Engineer: The target is a helix-turn-helix transcriptional regulator from Clostridium cochlearium: MLSQEKMKFLRILHGISQKELAKEIGCTRNHISMVENRNNVCTEDFYNKYIKAIYKISSAKNEVIEDKVAEVQTELKNIKNK

The starting antibody Fv is: VH: EVQLVESGGGLVKPGGSLKLSCTASGFGFKDYAMSWVRQTPEKRLEWVAFITQKEDPQYYPDTVKGRFTISRDNAENTLYLQMSSLKSEDTAIYYCARQLSNNEDYWGLGTTLTVSS VL: DIQMTQSPSSLSASLGGRVTITCKASQDIRYMVAWYQHKPGKGPRLLIHYRSKLPPGIPSRFSGSGSGRDYSFSISNLEPEDVATYYCLQYFLWLSFGAGTKLELK

A model of the two together, with the target as the first chain:
Amino acid sequence: MLSQEKMKFLRILHGISQKELAKEIGCTRNHISMVENRNNVCTEDFYNKYIKAIYKISSAKNEVIEDKVAEVQTELKNIKNK
Amino acid sequence: EVQLVESGGGLVKPGGSLKLSCTASGFGFKDYAMSWVRQTPEKRLEWVAFITQKEDPQYYPDTVKGRFTISRDNAENTLYLQMSSLKSEDTAIYYCARQLSNNEDYWGLGTTLTVSS
Amino acid sequence: DIQMTQSPSSLSASLGGRVTITCKASQDIRYMVAWYQHKPGKGPRLLIHYRSKLPPGIPSRFSGSGSGRDYSFSISNLEPEDVATYYCLQYFLWLSFGAGTKLELK
Repeated sequence: MLSQEKMKFLRILHGISQKELAKEIGCTRNHISMVENRNNVCTEDFYNKYIKAIYKISSAKNEVIEDKVAEVQTELKNIKNK
Repeated sequence: EVQLVESGGGLVKPGGSLKLSCTASGFGFKDYAMSWVRQTPEKRLEWVAFITQKEDPQYYPDTVKGRFTISRDNAENTLYLQMSSLKSEDTAIYYCARQLSNNEDYWGLGTTLTVSS
Repeated sequence: DIQMTQSPSSLSASLGGRVTITCKASQDIRYMVAWYQHKPGKGPRLLIHYRSKLPPGIPSRFSGSGSGRDYSFSISNLEPEDVATYYCLQYFLWLSFGAGTKLELK
């Protein structure tokens, strides 16, 4: 398991806010902050949710942008063929 | 125009100390996390330090942990790297870099540290 | 720590040609790879991130592909300005660079 300090580093490296992460996990932003700063314990269950959420959010941000561009390009092609 | 200008490199004997600076302009320096990355004589690139924008938590790889300290002065738009217990393996060109944001990142031109007898 | 094995270490190609550089990660990095161009006296320049995304201002003759552990970077229609050393970077877990590929023109 990563230390609570390294968990915070991982979140920041992936450009993810505490608010975004809290929404994905289903907790408060303040709870994220308290765990990251060692003001609250990090259970194994919370750790697994935290790490899973980091990579889910990181991937989704990149995939959403690509999907939107593809949709616009497809729509433009359909208009041209009509 | 975004600019990052490193300075403070030089020749240092093993066991010595040196402090690098990086002056930033053209963007809101206080709003970005910053890094130091070095290029060795073998042309390998290595991350050496990371600092957040607000609460100055610092992160290091094990190779430099305990010897290097990253810091920043947001009022002066300046990033620092304090290096101590220098080894020949620390010889490199040192770059400061702004964290990737909005599909952009920025690097300085580098400053050279040589650690030699 | 994640190791990035980059190949080849150097290559030589003709103007107008195409080159491909590869990086193999020691574990699945889920597209979280970037490619940098580096010229002496300048800072590294980001060309590709998240496997295949081009930052603003990067020409489409630069491209990236791959999945899992295996990633590729290609330059088509080679120009004199492409003479440089190229690096992959993984940012899935911490930061690790490949050893670099020096590109020269014939």

Where do they meet?

Analyst: On helices bearing Phe9, Ile12, Leu13, His14, Tyr55 and Asn62, and at Leu2 in a loop. Binder residues carry HC or LC for heavy or light chain, numbered sequentially along each; unmarked residues are the target's. All structures and outcomes here are computed, not measured. The best design so far is the template.

Engineer: The first trial combines LC Met32Phe, LC Lys53Gln and LC Tyr91Leu. The methionine touches His14, Tyr55 and Ser58, the lysine Asn62 and Glu66, and the tyrosine's backbone hydrogen-bonds to His14. How does affinity change?

Analyst: It is predicted to rise, making this the template. The pose shifts: LC Phe32 meets Leu10, His14, Ile54 and Tyr55, LC Gln53 hydrogen-bonds to Asn62 and Ser59's backbone, and LC Leu91 adds Leu13. Better hydrophobic packing may help, though no replacement is isolated.

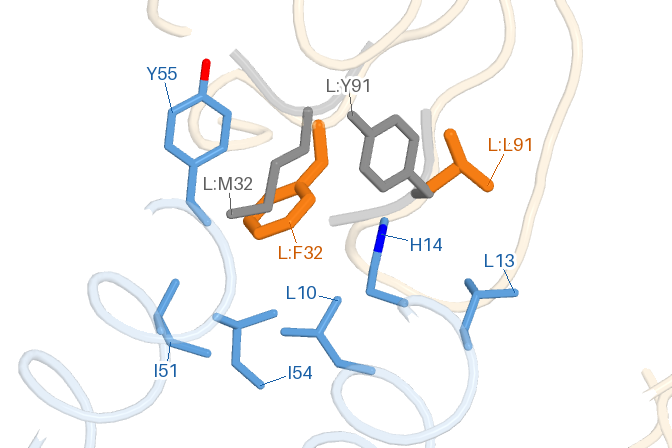
LC Met32Phe and LC Tyr91Leu near Leu10, Leu13, His14 and Tyr55, old binder overlaid on the new pose, with old side chains gray, new orange and target residues blue. Dashes in these pictures mark polar contacts in a single prediction; the text counts only contacts that most of the models share.

Engineer: Would HC Phe50Met, LC Leu91Met and LC Phe92Tyr improve the binder? HC Phe50 covers Phe9, Ile12 and Leu13; the leucine contacts Leu13 and His14; LC Phe92 touches Leu2, Leu10 and Ile51.

Analyst: Probably not; it looks worse. The new residues lose Ile12, Leu13 and Leu10 respectively, which may outweigh LC Tyr92's new hydrogen bond to Tyr47.

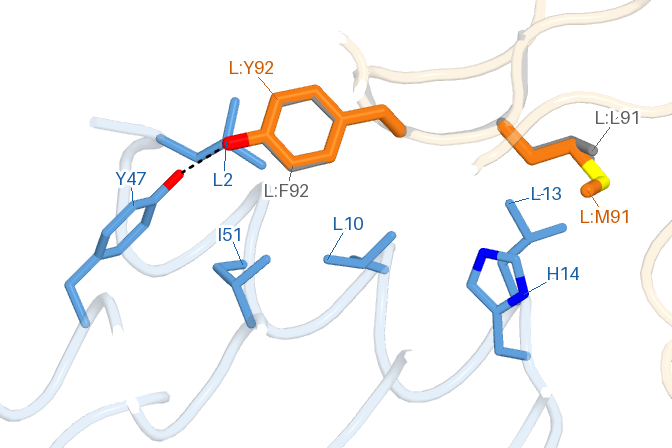
LC Phe92Tyr and LC Leu91Met near Leu10, Leu13, His14 and Tyr47.

Engineer: Are HC Tyr59Glu, LC Phe32Thr and LC Leu93Trp likely to reinforce the interaction? The tyrosine touches Phe9, the phenylalanine the patch around Ile54, and the leucine Leu2 and Lys6.

Analyst: No, it is predicted to be badly undermined. In a shifted pose, LC Thr32 keeps only His14 and LC Trp93 only Leu2. HC Glu59 pairs with Lys6 but approaches the negative Glu5. Lost packing and repulsion may both contribute.

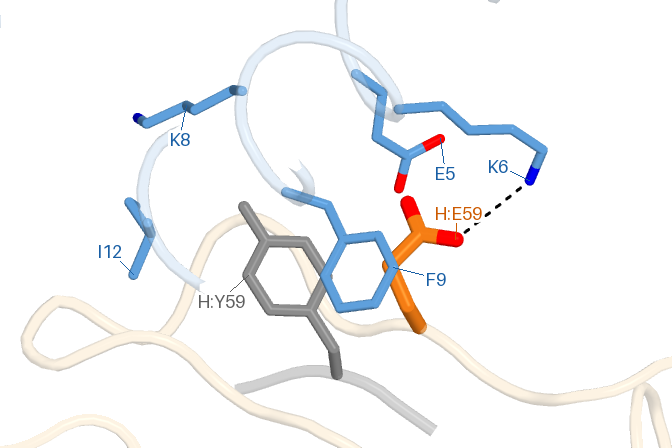
HC Tyr59Glu near Glu5, Lys6 and Phe9.

Engineer: Does LC Phe92Trp, replacing the ring against Leu2, Leu10 and Ile51, bind less well than the template?

Analyst: Yes, less well, by prediction. Tryptophan keeps those partners, but LC Arg30 leaves Ile51 and LC Gln53 loses its Ser59 hydrogen bond. Perhaps the extra bulk disturbs the fit.

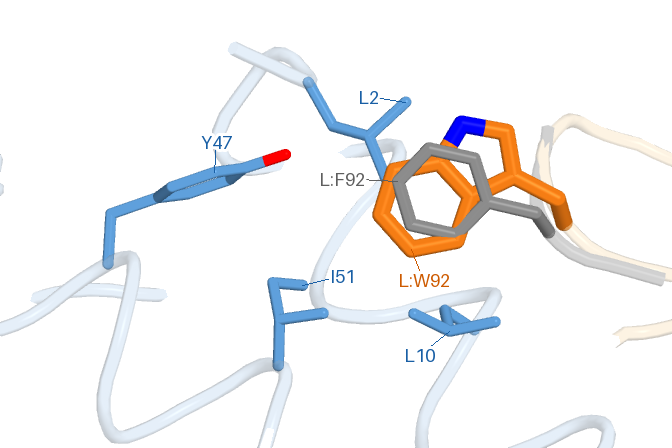
LC Phe92Trp near Leu2, Leu10, Tyr47 and Ile51.

Engineer: How do HC Phe50Lys, HC Asn103Glu and LC Tyr50Trp change affinity? The phenylalanine covers Phe9, Ile12 and Leu13, the asparagine touches Asn62, and the tyrosine hydrogen-bonds with His14, Tyr55 and Ser58.

Analyst: They are expected to lower it. The pose moves, HC Lys50 retains only Phe9, HC Glu103 has no stable partner, and LC Trp50 lies against Asn62 and Glu63 instead. Lost packing and hydrogen bonds are plausible causes.

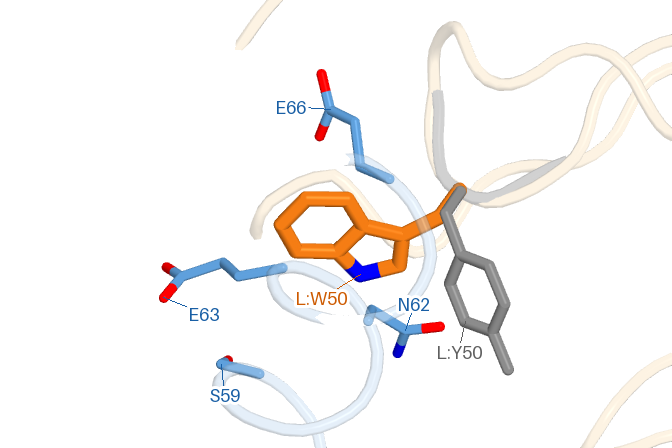
LC Tyr50Trp near Asn62 and Glu63, old binder overlaid on the new pose.

Engineer: Would LC Gln53Arg make the binder better? The glutamine hydrogen-bonds to Asn62 and Ser59's backbone.

Analyst: Probably, yes, and it joins the template. Arginine keeps Ser59 and releases Asn62, which gains contact with LC His49 and a backbone hydrogen bond with HC Asn103. That rearrangement may explain the gain.

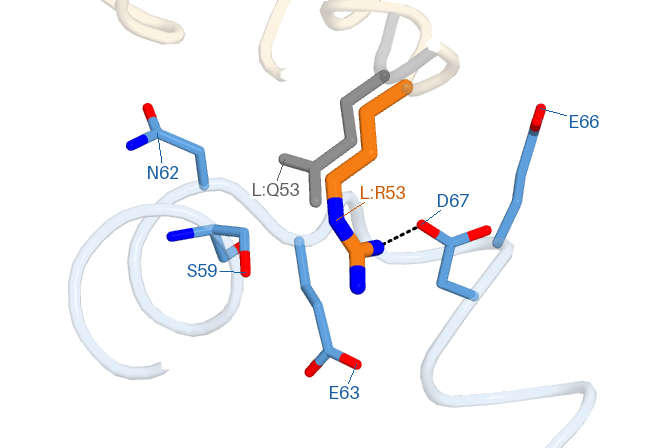
LC Gln53Arg near Ser59, Asn62, Glu63 and Glu66.

Engineer: Are HC Ala33His, HC Ser101Asn and LC Leu93Asp likely to reinforce binding? Only the leucine has stable partners, Leu2 and Lys6.

Analyst: No, predicted binding stays about as it is, and the template stands. LC Asp93 adds a salt bridge to Lys6 and HC His33 reaches Ile12, but HC Asn103 loses Asn62, possibly cancelling the gains.

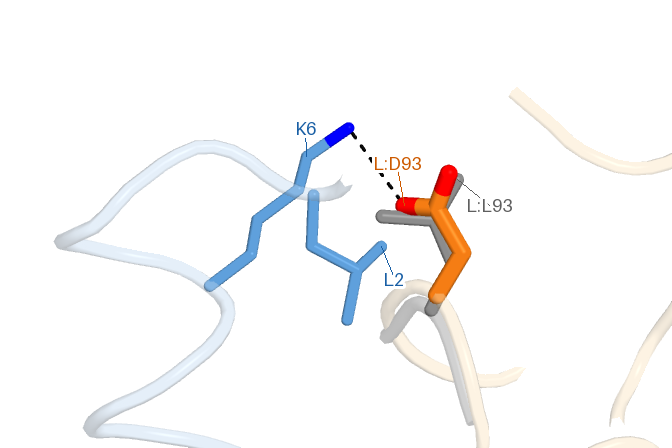
LC Leu93Asp beside Leu2 and Lys6.

Engineer: Does the variant with LC Arg30Lys, LC Leu91Thr and LC Leu93Asp bind less well? The arginine touches Ile51, LC Leu91 Leu13 and His14, and LC Leu93 Leu2 and Lys6.

Analyst: No, it is predicted to bind better and becomes the template. LC Lys30 keeps Ile51, LC Thr91 adds a side-chain hydrogen bond to His14, and LC Asp93 pairs with Lys6, this time with HC Asn103 still on Asn62. These polar contacts may help together.

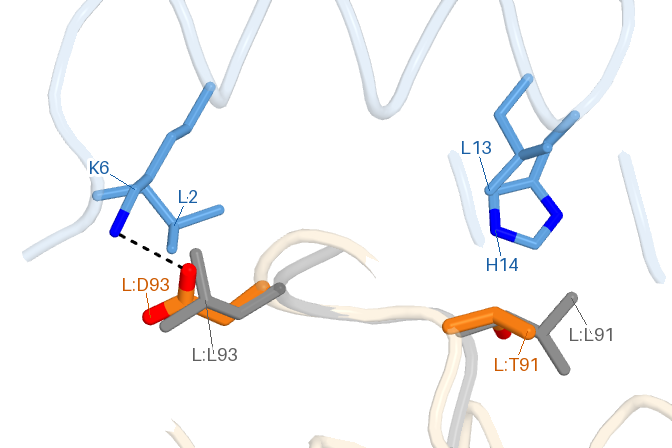
LC Leu91Thr and LC Leu93Asp near Leu2, Lys6, Leu13 and His14.

Engineer: How does LC Tyr50His change affinity? The tyrosine contacts His14, Tyr55, Ser58 and Ser59.

Analyst: Predicted affinity is about unchanged, so tyrosine stays. Histidine preserves the hydrogen bonds to His14 and Tyr55 and adds one to Ser58, suggesting that either polar ring suits this spot.

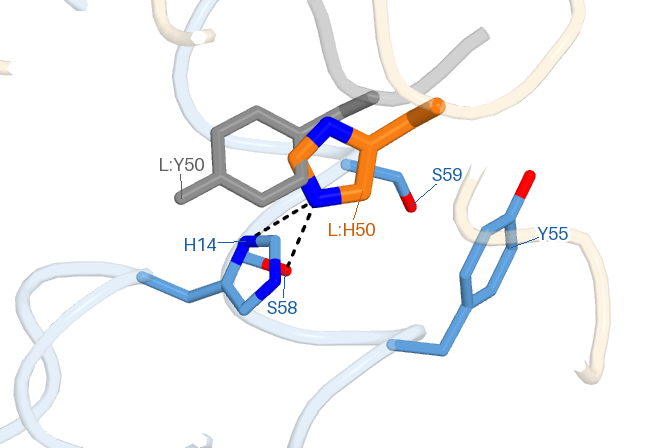
LC Tyr50His near His14, Tyr55, Ser58 and Ser59.

Engineer: Would LC Phe32Ser, LC Phe92Trp and LC Leu95Val improve things? LC Phe32 covers the Ile54 patch, LC Phe92 touches Leu2, Leu10 and Ile51, and the leucine Phe9 and Leu13.

Analyst: Probably not; it looks far worse. LC Ser32 merely grazes His14, LC Trp92 loses Leu2, and LC Val95 loses Leu13. The two smaller side chains likely leave hydrophobic surface uncovered.

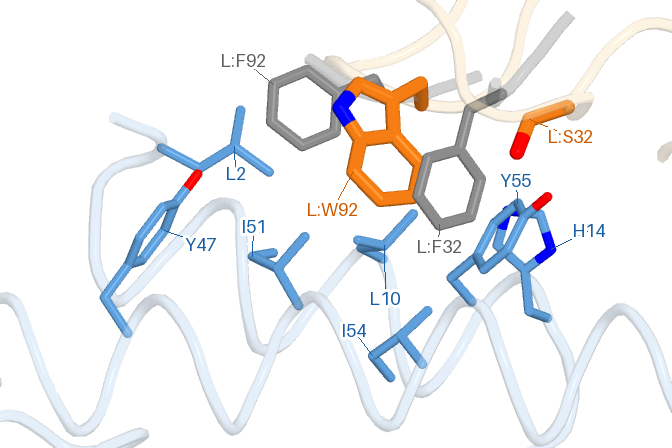
LC Phe92Trp and LC Phe32Ser near Leu2, Leu10, His14, Ile51 and Ile54.

Engineer: Is HC Asn103Ile likely to reinforce the interaction? The asparagine rests against Asn62 and hydrogen-bonds to it.

Analyst: No, it is expected to undermine it. Isoleucine finds no lasting contact, and its side chain cannot hydrogen-bond, so the amide pairing seems to matter.

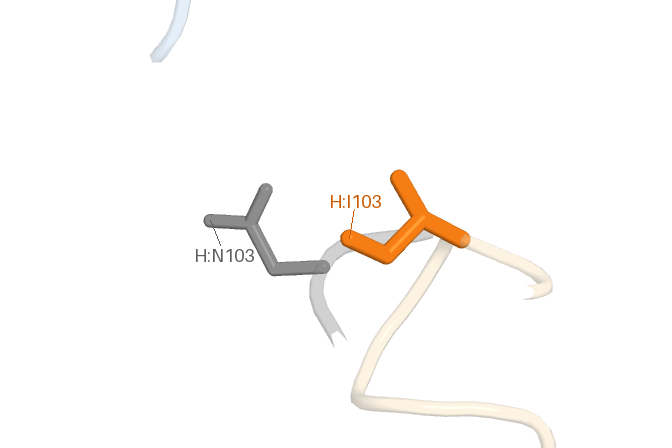
HC Asn103Ile, old binder overlaid on the new pose.

Engineer: Do HC Phe50Ile, HC Pro57Trp and LC Leu95Glu make it bind less well? The phenylalanine shares Ile12 with the proline, and Phe9 and Leu13 with the leucine.

Analyst: Yes, modelled binding is weaker. HC Ile50 keeps only Leu13, and the other two disengage. This nonpolar patch probably loses cover and offers little to a carboxylate.

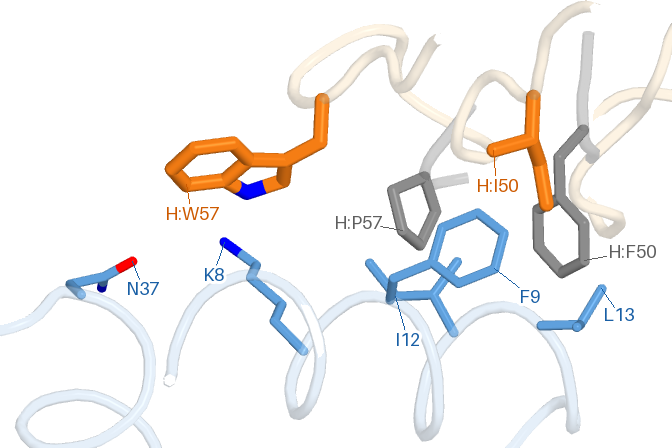
HC Phe50Ile and HC Pro57Trp near Phe9, Ile12 and Leu13.

Engineer: How do HC Asn102Leu, LC Phe32Trp and LC Tyr50Met change affinity? The asparagine hydrogen-bonds to Leu13's backbone, and both rings touch His14, Tyr55 and their neighbours.

Analyst: Hardly at all, by prediction, so the template stands. HC Leu102 meets His14, LC Trp32 covers His14, Ile54, Tyr55 and Ser58, and LC Met50 keeps Tyr55, Ser58 and Ser59. Packing may offset the loss of hydrogen bonds and of a salt bridge between LC Arg53 and Glu63.

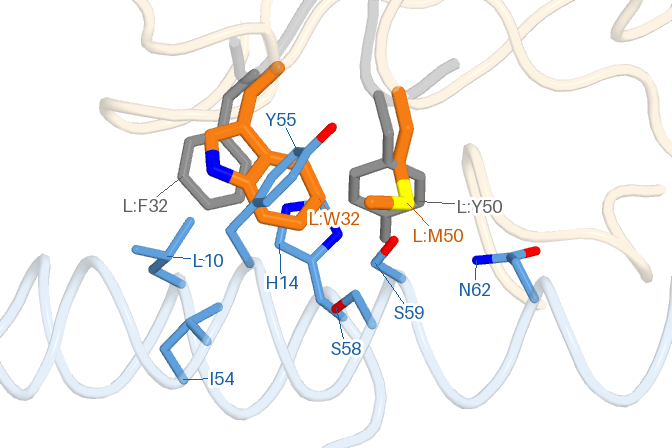
LC Tyr50Met and LC Phe32Trp near His14, Ile54, Tyr55 and Ser58.

Engineer: Would HC Pro57Leu make the binder better? The proline touches Ile12.

Analyst: Probably not; it looks unchanged, and proline stays. Leucine only brushes Lys8 and Ile12, suggesting this contact contributes little.

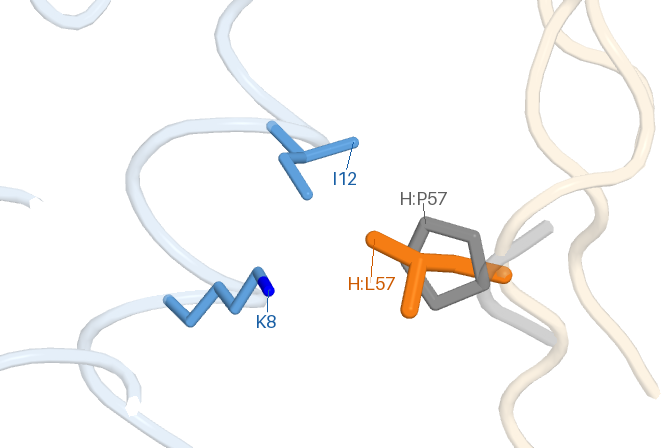
HC Pro57Leu beside Lys8 and Ile12.

Engineer: Are HC Phe50Leu, HC Asn103Gln and LC Phe32Leu likely to reinforce binding? The old residues hold the Phe9 patch, Asn62 and the Ile54 patch respectively.

Analyst: No, predicted binding is far weaker. HC Leu50 retains only Phe9, LC Leu32 only His14, and HC Gln103 loses Asn62. Similar chemistry apparently cannot make up for different shapes.

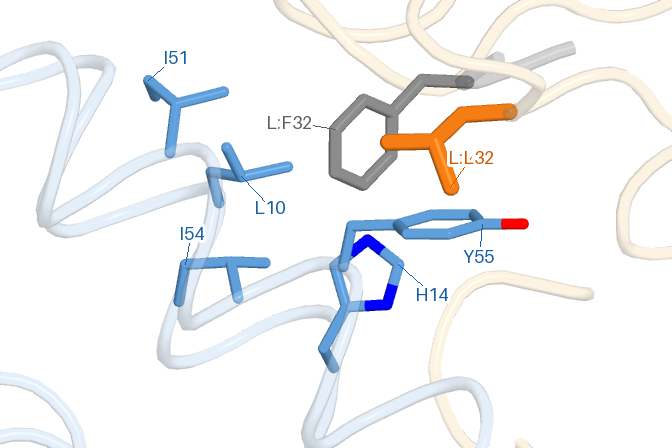
LC Phe32Leu near Leu10, His14, Ile54 and Tyr55.

Engineer: Which design is best overall?

Analyst: The one with LC Arg30Lys, Met32Phe, Lys53Arg, Tyr91Thr and Leu93Asp, and an unchanged HC. It is predicted to be far better than the start, with a confidently modelled interface: VH: EVQLVESGGGLVKPGGSLKLSCTASGFGFKDYAMSWVRQTPEKRLEWVAFITQKEDPQYYPDTVKGRFTISRDNAENTLYLQMSSLKSEDTAIYYCARQLSNNEDYWGLGTTLTVSS VL: DIQMTQSPSSLSASLGGRVTITCKASQDIKYFVAWYQHKPGKGPRLLIHYRSRLPPGIPSRFSGSGSGRDYSFSISNLEPEDVATYYCLQTFDWLSFGAGTKLELK

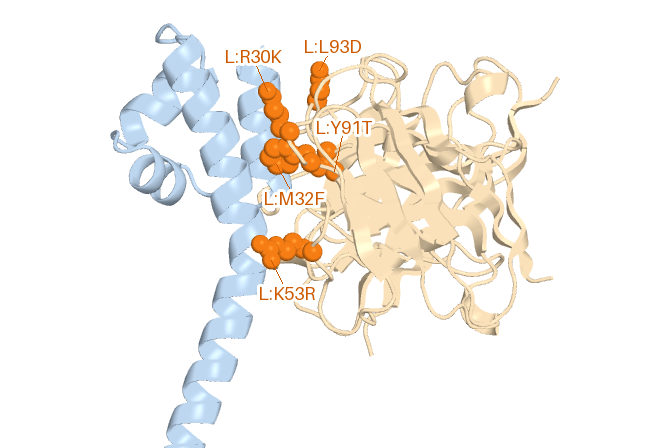
The final complex, target pale blue and binder pale orange, with side chains that differ from the start as orange spheres.

Engineer: What does this target want from a binder?

Analyst: The predictions favor aromatic cover of its hydrophobic patches: a large ring at LC 32 against His14, Ile54 and Tyr55, LC Phe92 against Leu2, Leu10 and Ile51, and HC Phe50 over Phe9, Ile12 and Leu13, with LC Trp94 and LC Leu95 also on Phe9.

They also favor matched polar partners: HC Asn103 for Asn62, LC Thr91 for His14, LC Asp93 for Lys6 and LC Arg53 near Glu63. LC 50 accepts tyrosine or histidine, and HC 57 proline or leucine.

They argue against tryptophan at LC 92 and isoleucine at HC 103, each unfavorable alone. Removing the ring at LC 32 or HC 50 also looks best avoided, though that evidence comes only from combined replacements.